User: A tyrosine sits on a strand in the middle of this site, flanked by helices. The target is an IS200/IS605 family transposase from Fusobacterium, and the binder is a 93-residue minibinder.

Target sequence: MGRKRLKGKLINLKNNRHSYYNLKYNLILVTKDNRECINKEMEKKLDVIFKELVENKNGSILDFHSRANFIYLYFELPVNLNLADFLTNLKTVSSRLIRRDFKEYLKGFYENGGFWSENYCIFTERDKFKEYIEEFFSLV

Starting binder: MRLEATARIGDRTLTFTLTVDDDGIANLFISNPDGDAHFGFQFSRKDPTEETADEFREALEDGDLEKAVAALGPSSPSERRRLIRLLRRLLSR

Backbone model:
């Protein structure tokens, strides 16, 4: 009962249902070429877009903040989601909508397509927030 | 498709995870030793190669970043250059 039950039973669904359904993520997305193009109107649109994309996957936004050349998103998702697919969809859809809604404004920053850098940072541990952010920006 | 490689570079051990979706969008995750943070690089991969894990690991450990990035298969020259630059900076730390 004990040792076999410990592996199969204890970690499974019944005792950690809330924890089983949610992981919290810190995400940094950087604008392509570090262009300082994110203004207050764009931040508001990104807030709405990210909220919809996260909530459509049964998650929630816990915090959102931007600077001119990057965003920080603190959010939770169910543990069973494919993170790479979620990140791809989040970047692709938000880029498309921002480029559509801010087309004239973005002509001064980008000649063709794209909005987000290929580089991004994602982590779950918040206690190391400053360390991970500083390391990421030292590489990009 | 999913590929995982662990490479020893100097005194560091890093884990690289590559995922490629059905549309050919790849995400390279570079995990620190604690496994709780990932630096990601997203690119387009249109020519999936088999058996890239060993090629990538060996090239990376040899310091041949052009061969390492070729094994990952970014489709555009700019993605290749930016990924080489990321890896060079990472390995020079």
């Amino acid at each position: 009962m004990g040792r076999k039950r410990l592996k199969g039973k204890l970690i499974n669904l019944k005792n950690n249902r809330h924890s089983y359904y949610n992981l919290k993520y810190n995400l940094i997305l950087v604008t392509k070429d570090n262009r300082e193009c994110i203004n207050k109107e764009m931040e508001k649109k990104l807030d709405v877009i990210f909220k919809e994309l996260v909530e459509n996957k049964n998650g929630s936004i816990l915090d959102f903040h931007s600077r001119a050349n990057f965003i920080y998103l603190y959010f939770e998702l169910p543990v069973n989601l494919n993170l790479a697919d979620f990140l791809t969809n989040l970047k692709t859809v938000s880029s498309r909508l921002i480029r559509r809604d801010f087309k004239e404004y973005l002509k001064g920053f980008y000649e063709n397509g794209g909005f987000w850098s290929e580089n991004y940072c994602i982590f779950t541990e918040r206690d190391k927030f400053k360390e991970y952010i500083e390391e990421f920006f030292s590489l990009v | 498709m999913r590929l995982e490689a662990t490479a020893r570079i100097g005194d560091r051990t890093l884990t690289f995870t590559l995922t490629v979706d059905d549309d050919g969008i790849a995400n390279l995750f570079i995990s620190n030793p604690d496994g709780d943070a990932h630096f990601g690089f997203q690119f387009s991969r249109k020519d999936p190669t088999e058996e890239t894990a060993d090629e990538f690991r060996e090239a990376l450990e040899d310091g041949d970043l052009e061969k390492a990035v070729a094994a990952l298969g970014p489709s555009s020259p700019s993605e290749r250059r930016r990924l080489i630059r990321l890896l060079r900076r990472l390995l020079s730390r």

How do they fit together?

Advisor: That tyrosine is the target's Tyr120. The binder's fourth strand pairs with the target backbone around it, its third strand meets the target helix bearing Ala84 and Thr88, and its third helix reaches target Glu118 and Leu139. All structures and changes in binding here are predictions, not measurements. Each mutant is compared with the template, the best design so far.

User: Does Ala37 to Ile disrupt the binder's association with the target?

Advisor: No, association is predicted to improve, and this mutant becomes the template. On the fourth strand, alanine touches target Tyr132, while isoleucine also reaches Phe123. The larger hydrophobic side chain probably fills the space between these rings better.

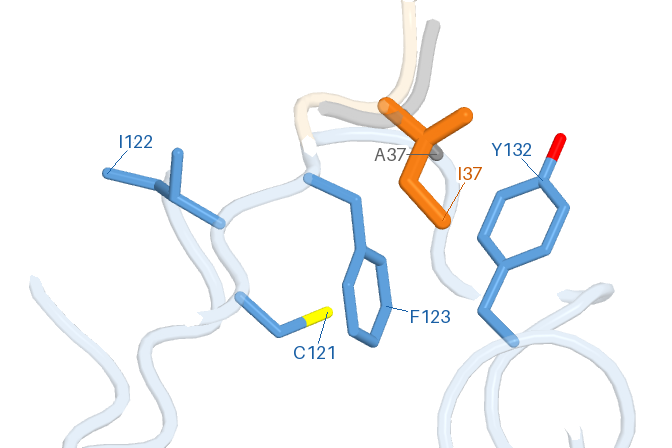
Ala37 to Ile, with the old side chain in gray, the new one in orange, and target residues including Phe123 and Tyr132 in blue. Here and below, any dashes link polar atoms that lie close in one sampled model; the discussion ignores those that don't recur across predictions.

User: Good or bad for binding: Asp36 to Pro?

Advisor: Very bad, by prediction. This loop aspartate hydrogen bonds to target Tyr132 and, backbone to backbone, to Thr124. Proline still lies against target Glu125 and Tyr132 but loses those bonds. It has neither a polar side chain nor a backbone NH, which may be costly in this template.

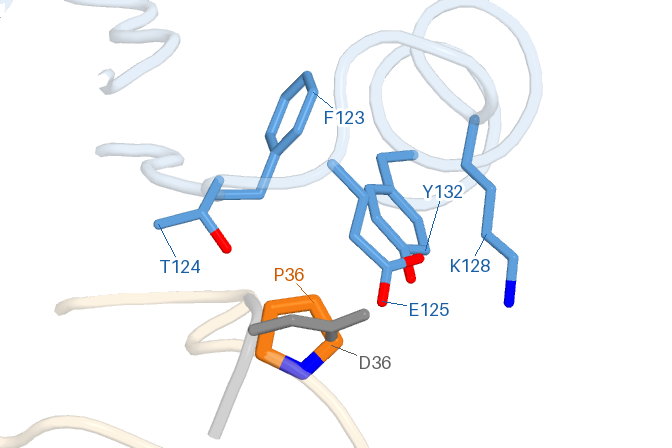
Asp36 to Pro beside target Thr124, Glu125 and Tyr132.

User: Evaluate Ile25 to Leu with Glu79 to Thr: better binder, worse binder, or equivalent?

Advisor: A far worse binder is predicted. In the template, Ile25 on the third strand rests on target Thr88, and Glu79 on the third helix sits near the like-charged target Glu118. The mutant cannot be placed reliably on the target, so neither mutation can be singled out.

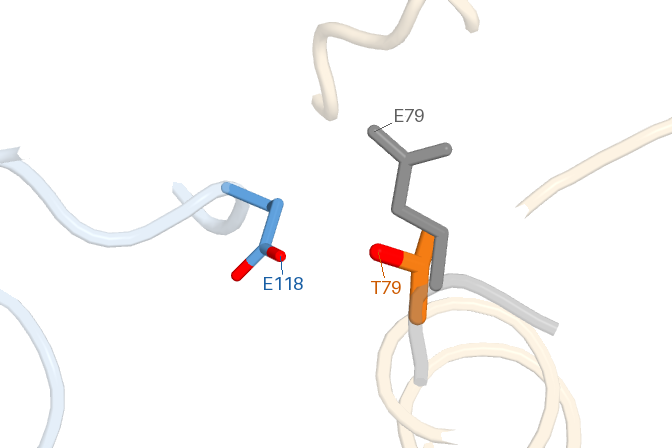
Glu79 to Thr near target Glu118, with the mutant laid onto the template's pose.

User: Following Phe29 to His, how does the binder compare with the template?

Advisor: It is predicted to bind much worse. From the third strand, phenylalanine nestles against target Leu83, Ala84, Leu87 and Tyr120. Histidine keeps Ala84 and Tyr120, even hydrogen bonding to the tyrosine, but loses the leucines. This greasy patch seems to prefer a nonpolar ring.

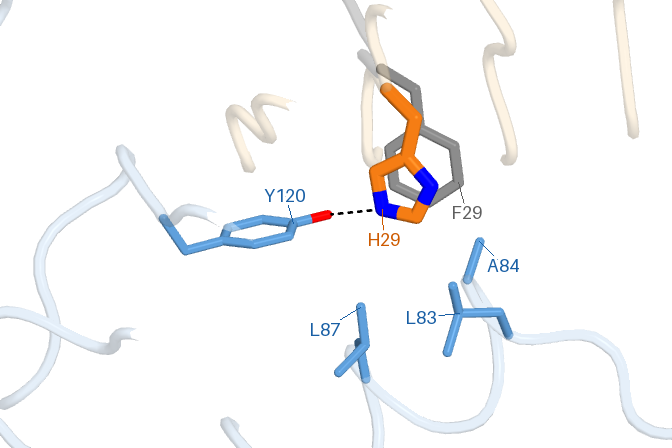
Phe29 to His among target Leu83, Ala84, Leu87 and Tyr120.

User: Does Arg12 to Leu with Phe41 to Tyr disrupt association?

Advisor: Yes, severe disruption is predicted. The binder's Arg12, on the second strand, forms a salt bridge with target Glu135, while its Phe41, on the fourth, lies against target Glu118 and Asn119. No trustworthy arrangement emerges for the mutant. The lost charge, the added hydroxyl or both could be responsible.

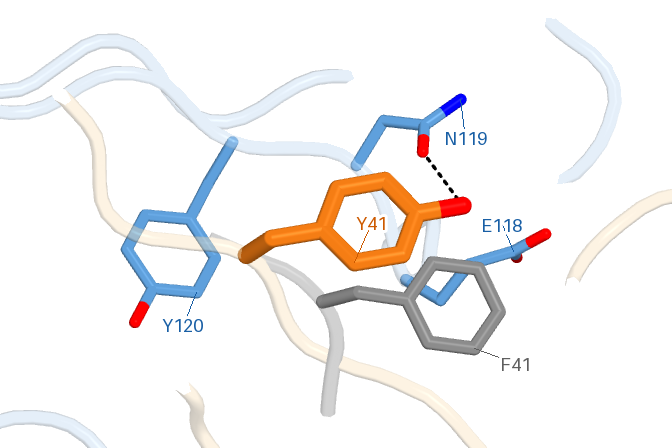
Phe41 to Tyr with target Glu118, Asn119 and Tyr120.

User: Is Gln42 to Lys good or bad for binding?

Advisor: Bad, by a wide predicted margin. This fourth-strand glutamine hydrogen bonds to target Thr88, leans on Lys91 and pairs with the backbone of Glu118. The mutant's placement is uncertain, but putting a positive charge beside the target's lysine is a plausible cause.

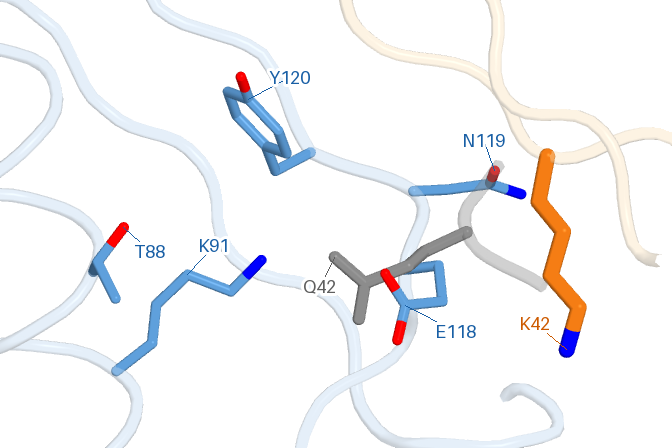
Gln42 to Lys with target Thr88, Lys91 and Glu118.

User: Evaluate Phe39 to Ile with Leu86 to Val: better, worse, or equivalent?

Advisor: Far worse, as computed. The fourth strand's Phe39 fits among target Cys121, Glu135, Phe136 and Leu139, whereas isoleucine only grazes its neighbours. On the third helix, Leu86 brushes target Asn119 and Leu139, and valine just Leu139. Binder Gln42 gains a hydrogen bond to target Lys91. Losing the ring's packing may outweigh that, though either mutation could contribute.

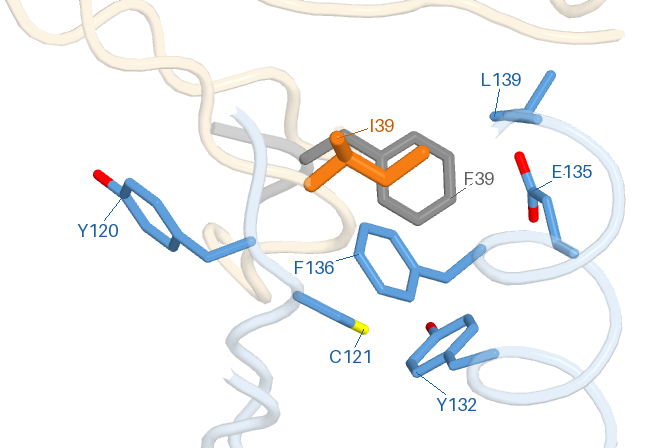
Phe39 to Ile among target Cys121, Glu135, Phe136 and Leu139.

User: After Arg82 to Ile, how does binding compare with the template's?

Advisor: It is expected to be much weaker. This third-helix arginine forms a salt bridge with target Glu118, while isoleucine touches Leu139 instead. The binder shifts, gaining hydrogen bonds along its fourth strand but losing third-strand contacts with target Thr88 and Tyr120. The salt bridge may help hold its orientation.

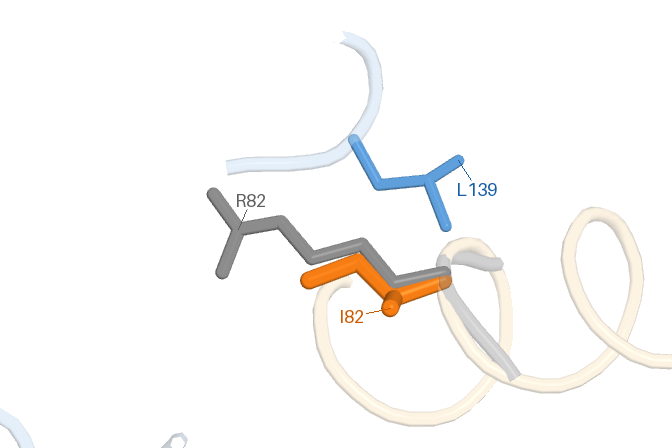
Arg82 to Ile near target Leu139, with the template laid onto the mutant's pose.

User: Does Phe41 to Gln disrupt association?

Advisor: Yes, predicted association falls sharply. Phenylalanine covers target Glu118 and Asn119, and with glutamine no dependable complex is modelled. Like the earlier tyrosine, glutamine adds polarity, which suggests that this position suits a purely hydrophobic ring.

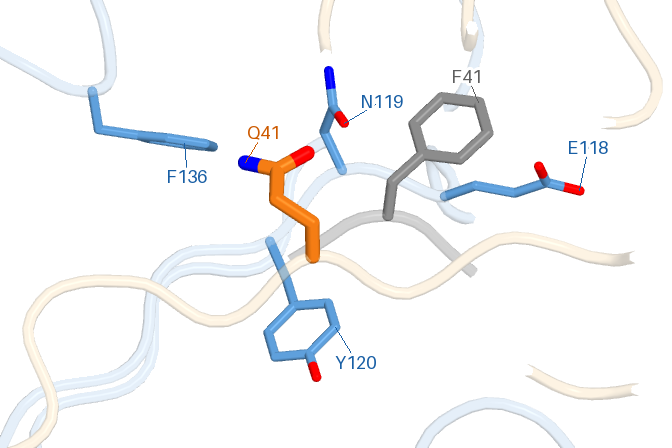
Phe41 to Gln with target Glu118, Asn119, Tyr120 and Phe136.

User: Good or bad for binding: Arg12 to Ser?

Advisor: Bad, with a large predicted loss. The salt bridge to target Glu135 disappears, and serine makes no lasting contact, although binder Phe29 picks up target Ile122. Arginine's reach and charge probably matter in this template.

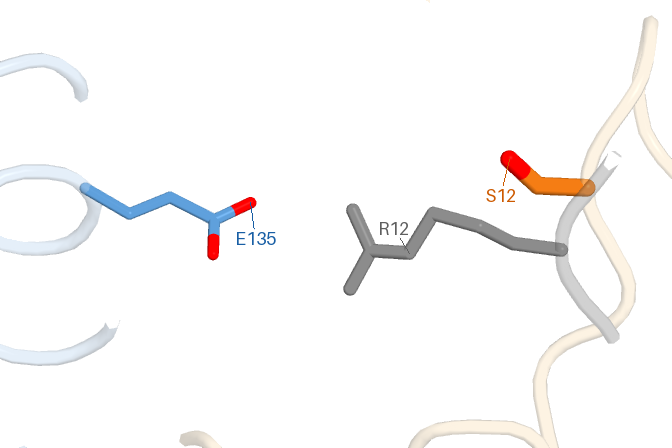
Arg12 to Ser with target Glu135.

User: Evaluate Leu86 to Ile: better binder, worse binder, or equivalent?

Advisor: A much worse binder, by prediction. Leucine only skims target Asn119 and Leu139, while isoleucine settles against Leu139. Binder Arg85 gains a hydrogen bond to that residue's backbone, and binder Asp36 loses its packing against target Glu125. These contacts do not explain so large a drop.

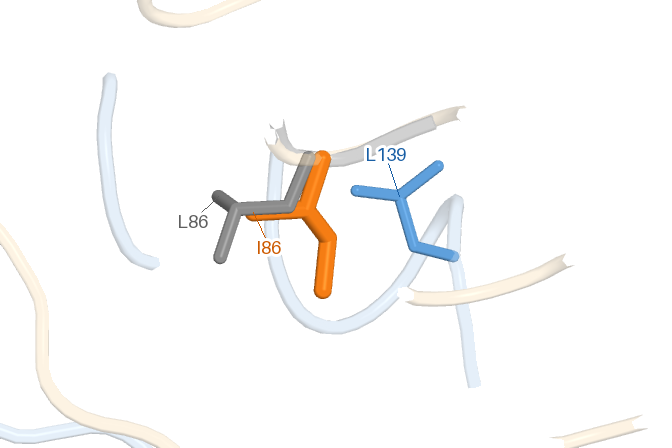
Leu86 to Ile near target Leu139, with the template laid onto the mutant's pose.

User: Following Leu86 to Met, how does the binder compare?

Advisor: It is predicted to bind worse than the template. Methionine makes the same glancing contacts with target Asn119 and Leu139, so the interface offers no clear reason. Leucine may fit better within the binder itself.

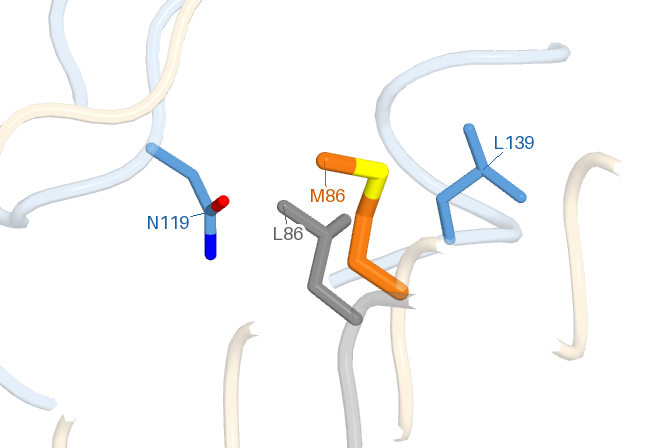
Leu86 to Met with target Asn119 and Leu139.

User: Does Ser78 to Arg disrupt association?

Advisor: No, the prediction is that association is promoted, so Arg78 joins Ile37 in the template. This third-helix serine has no consistent target contact. Arginine forms salt bridges with target Asp33 and Glu118, which apparently outweigh lying against the positive Lys32. Binder Arg82 also gains a hydrogen bond to target Ser117, and binder Glu79 is no longer close to target Glu118.

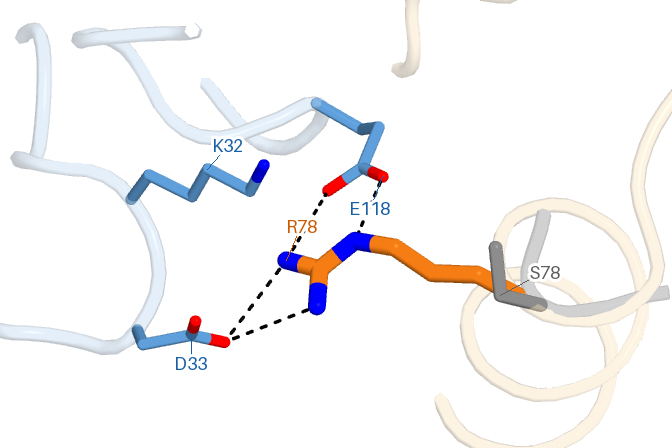
Ser78 to Arg with target Lys32, Asp33 and Glu118.

User: Good or bad for binding: Asn27 to His with Asp36 to Pro?

Advisor: Neither, as predicted binding is about the same, and the template stays. On the third strand, histidine keeps asparagine's hydrogen bonds to target Thr88 and Tyr120, adding a bond to Ala84's backbone and packing against Tyr120. Proline trades the backbone bond to target Thr124 for contact with Glu125 and Tyr132, and the fourth strand loses packing against target Cys121 and Phe123. Histidine may offset the proline, or this template may tolerate proline better.

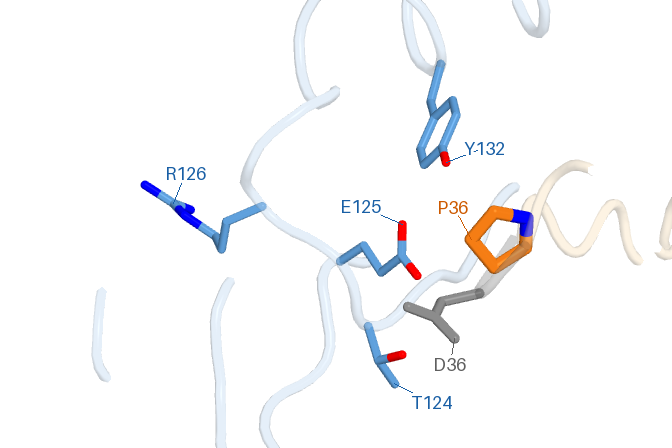
Asp36 to Pro with target Thr124, Glu125, Arg126 and Tyr132.

User: Evaluate Ile37 to Leu with Leu90 to Val: better, worse, or equivalent?

Advisor: A better binder is predicted, and both mutations enter the template. Leucine keeps target Phe123 and Tyr132 but gives up Cys121. Valine, on the third helix, touches target Leu139 as its predecessor does, and binder Arg89 loses a hydrogen bond to the backbone of target Val140. The contacts do not explain the gain, and neither mutation can be credited alone.

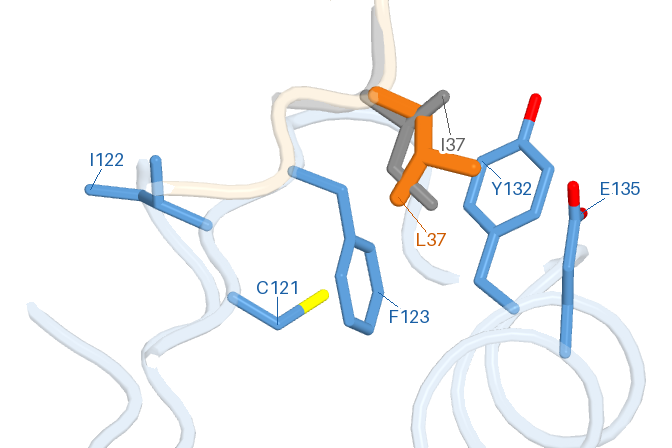
Ile37 to Leu among target Cys121, Phe123 and Tyr132.

User: With Phe43 to Leu, how does the binder compare with the template?

Advisor: Its computed binding is far worse. Neither side chain steadily touches the target from this fourth-strand position, yet binder Val90 loses contact with target Leu139. The ring may support the third helix from within the binder.

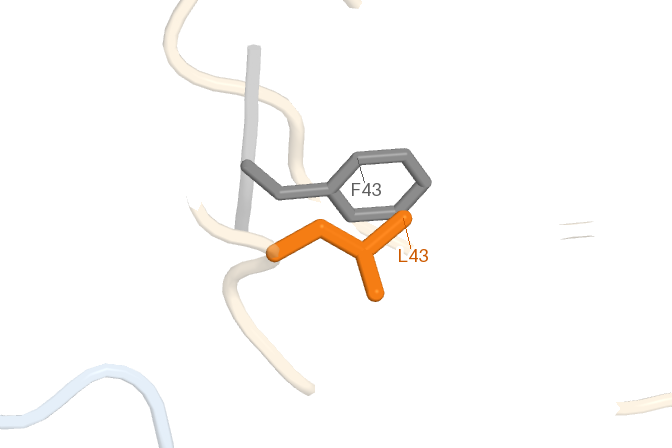
Phe43 to Leu, with no target residue close enough to be drawn.

User: Does Asp34 to Gly with Leu37 to Ile disrupt association?

Advisor: Yes, strongly, according to the prediction. The template's Asp34, in a loop, forms a salt bridge with target Lys128, and its Leu37 meets target Phe123 and Tyr132. The mutant has no convincing bound position. Since earlier templates accommodate Ile37, the flexible, uncharged glycine is the likelier cause, but it is not tested alone.

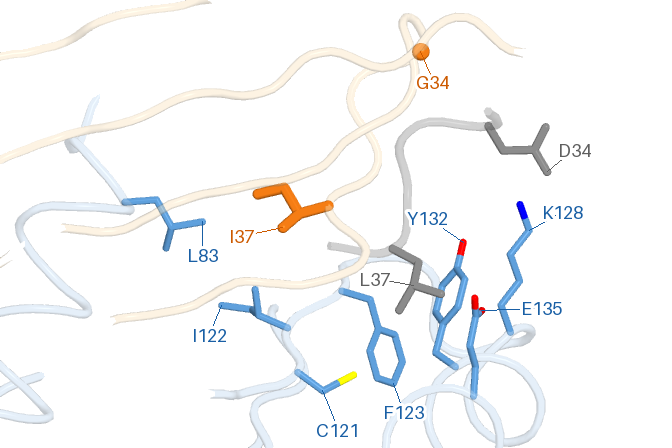
Asp34 to Gly and Leu37 to Ile with target Phe123, Lys128 and Tyr132.

User: Which design is best overall?

Advisor: The one carrying Ala37 to Leu, Ser78 to Arg and Leu90 to Val. It is predicted to bind far better than the start, with a confidently modelled interface.

Final binder: MRLEATARIGDRTLTFTLTVDDDGIANLFISNPDGDLHFGFQFSRKDPTEETADEFREALEDGDLEKAVAALGPSSPRERRRLIRLLRRVLSR

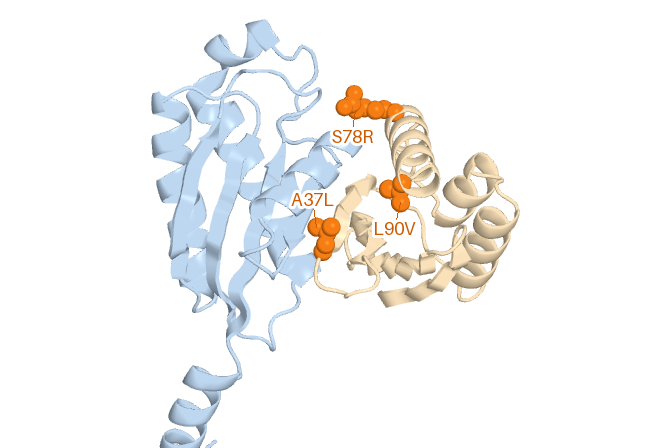
The whole final complex, with the target in pale blue, the binder in pale orange and side chains that differ from the start as orange spheres.

User: What does this target want from a binder?

Advisor: The predictions favor a strand whose backbone, at binder positions 38, 40 and 42, pairs with target Ile122, Tyr120 and Glu118. Around it they favor hydrophobic binder side chains: Phe29 by target Leu87 and Tyr120, Phe39 by target Phe136 and Leu139, Phe41 over target Asn119, and leucine or isoleucine at position 37 against target Phe123 and Tyr132.

Among polar binder residues, they favor neutral hydrogen bonding side chains at positions 27 and 42 facing target Thr88, and arginines at 78 and 82 facing the acidic patch of target Asp33 and Glu118. They also support keeping the binder's Arg12, Phe43 and Leu86, though none is prominent in the final interface, and more tentatively its Asp34 and Asp36.

They argue against polar replacements for the binder's Phe29 or Phe41, a lysine beside target Lys91, and assuming that a residue is free to change because it makes little contact with the target.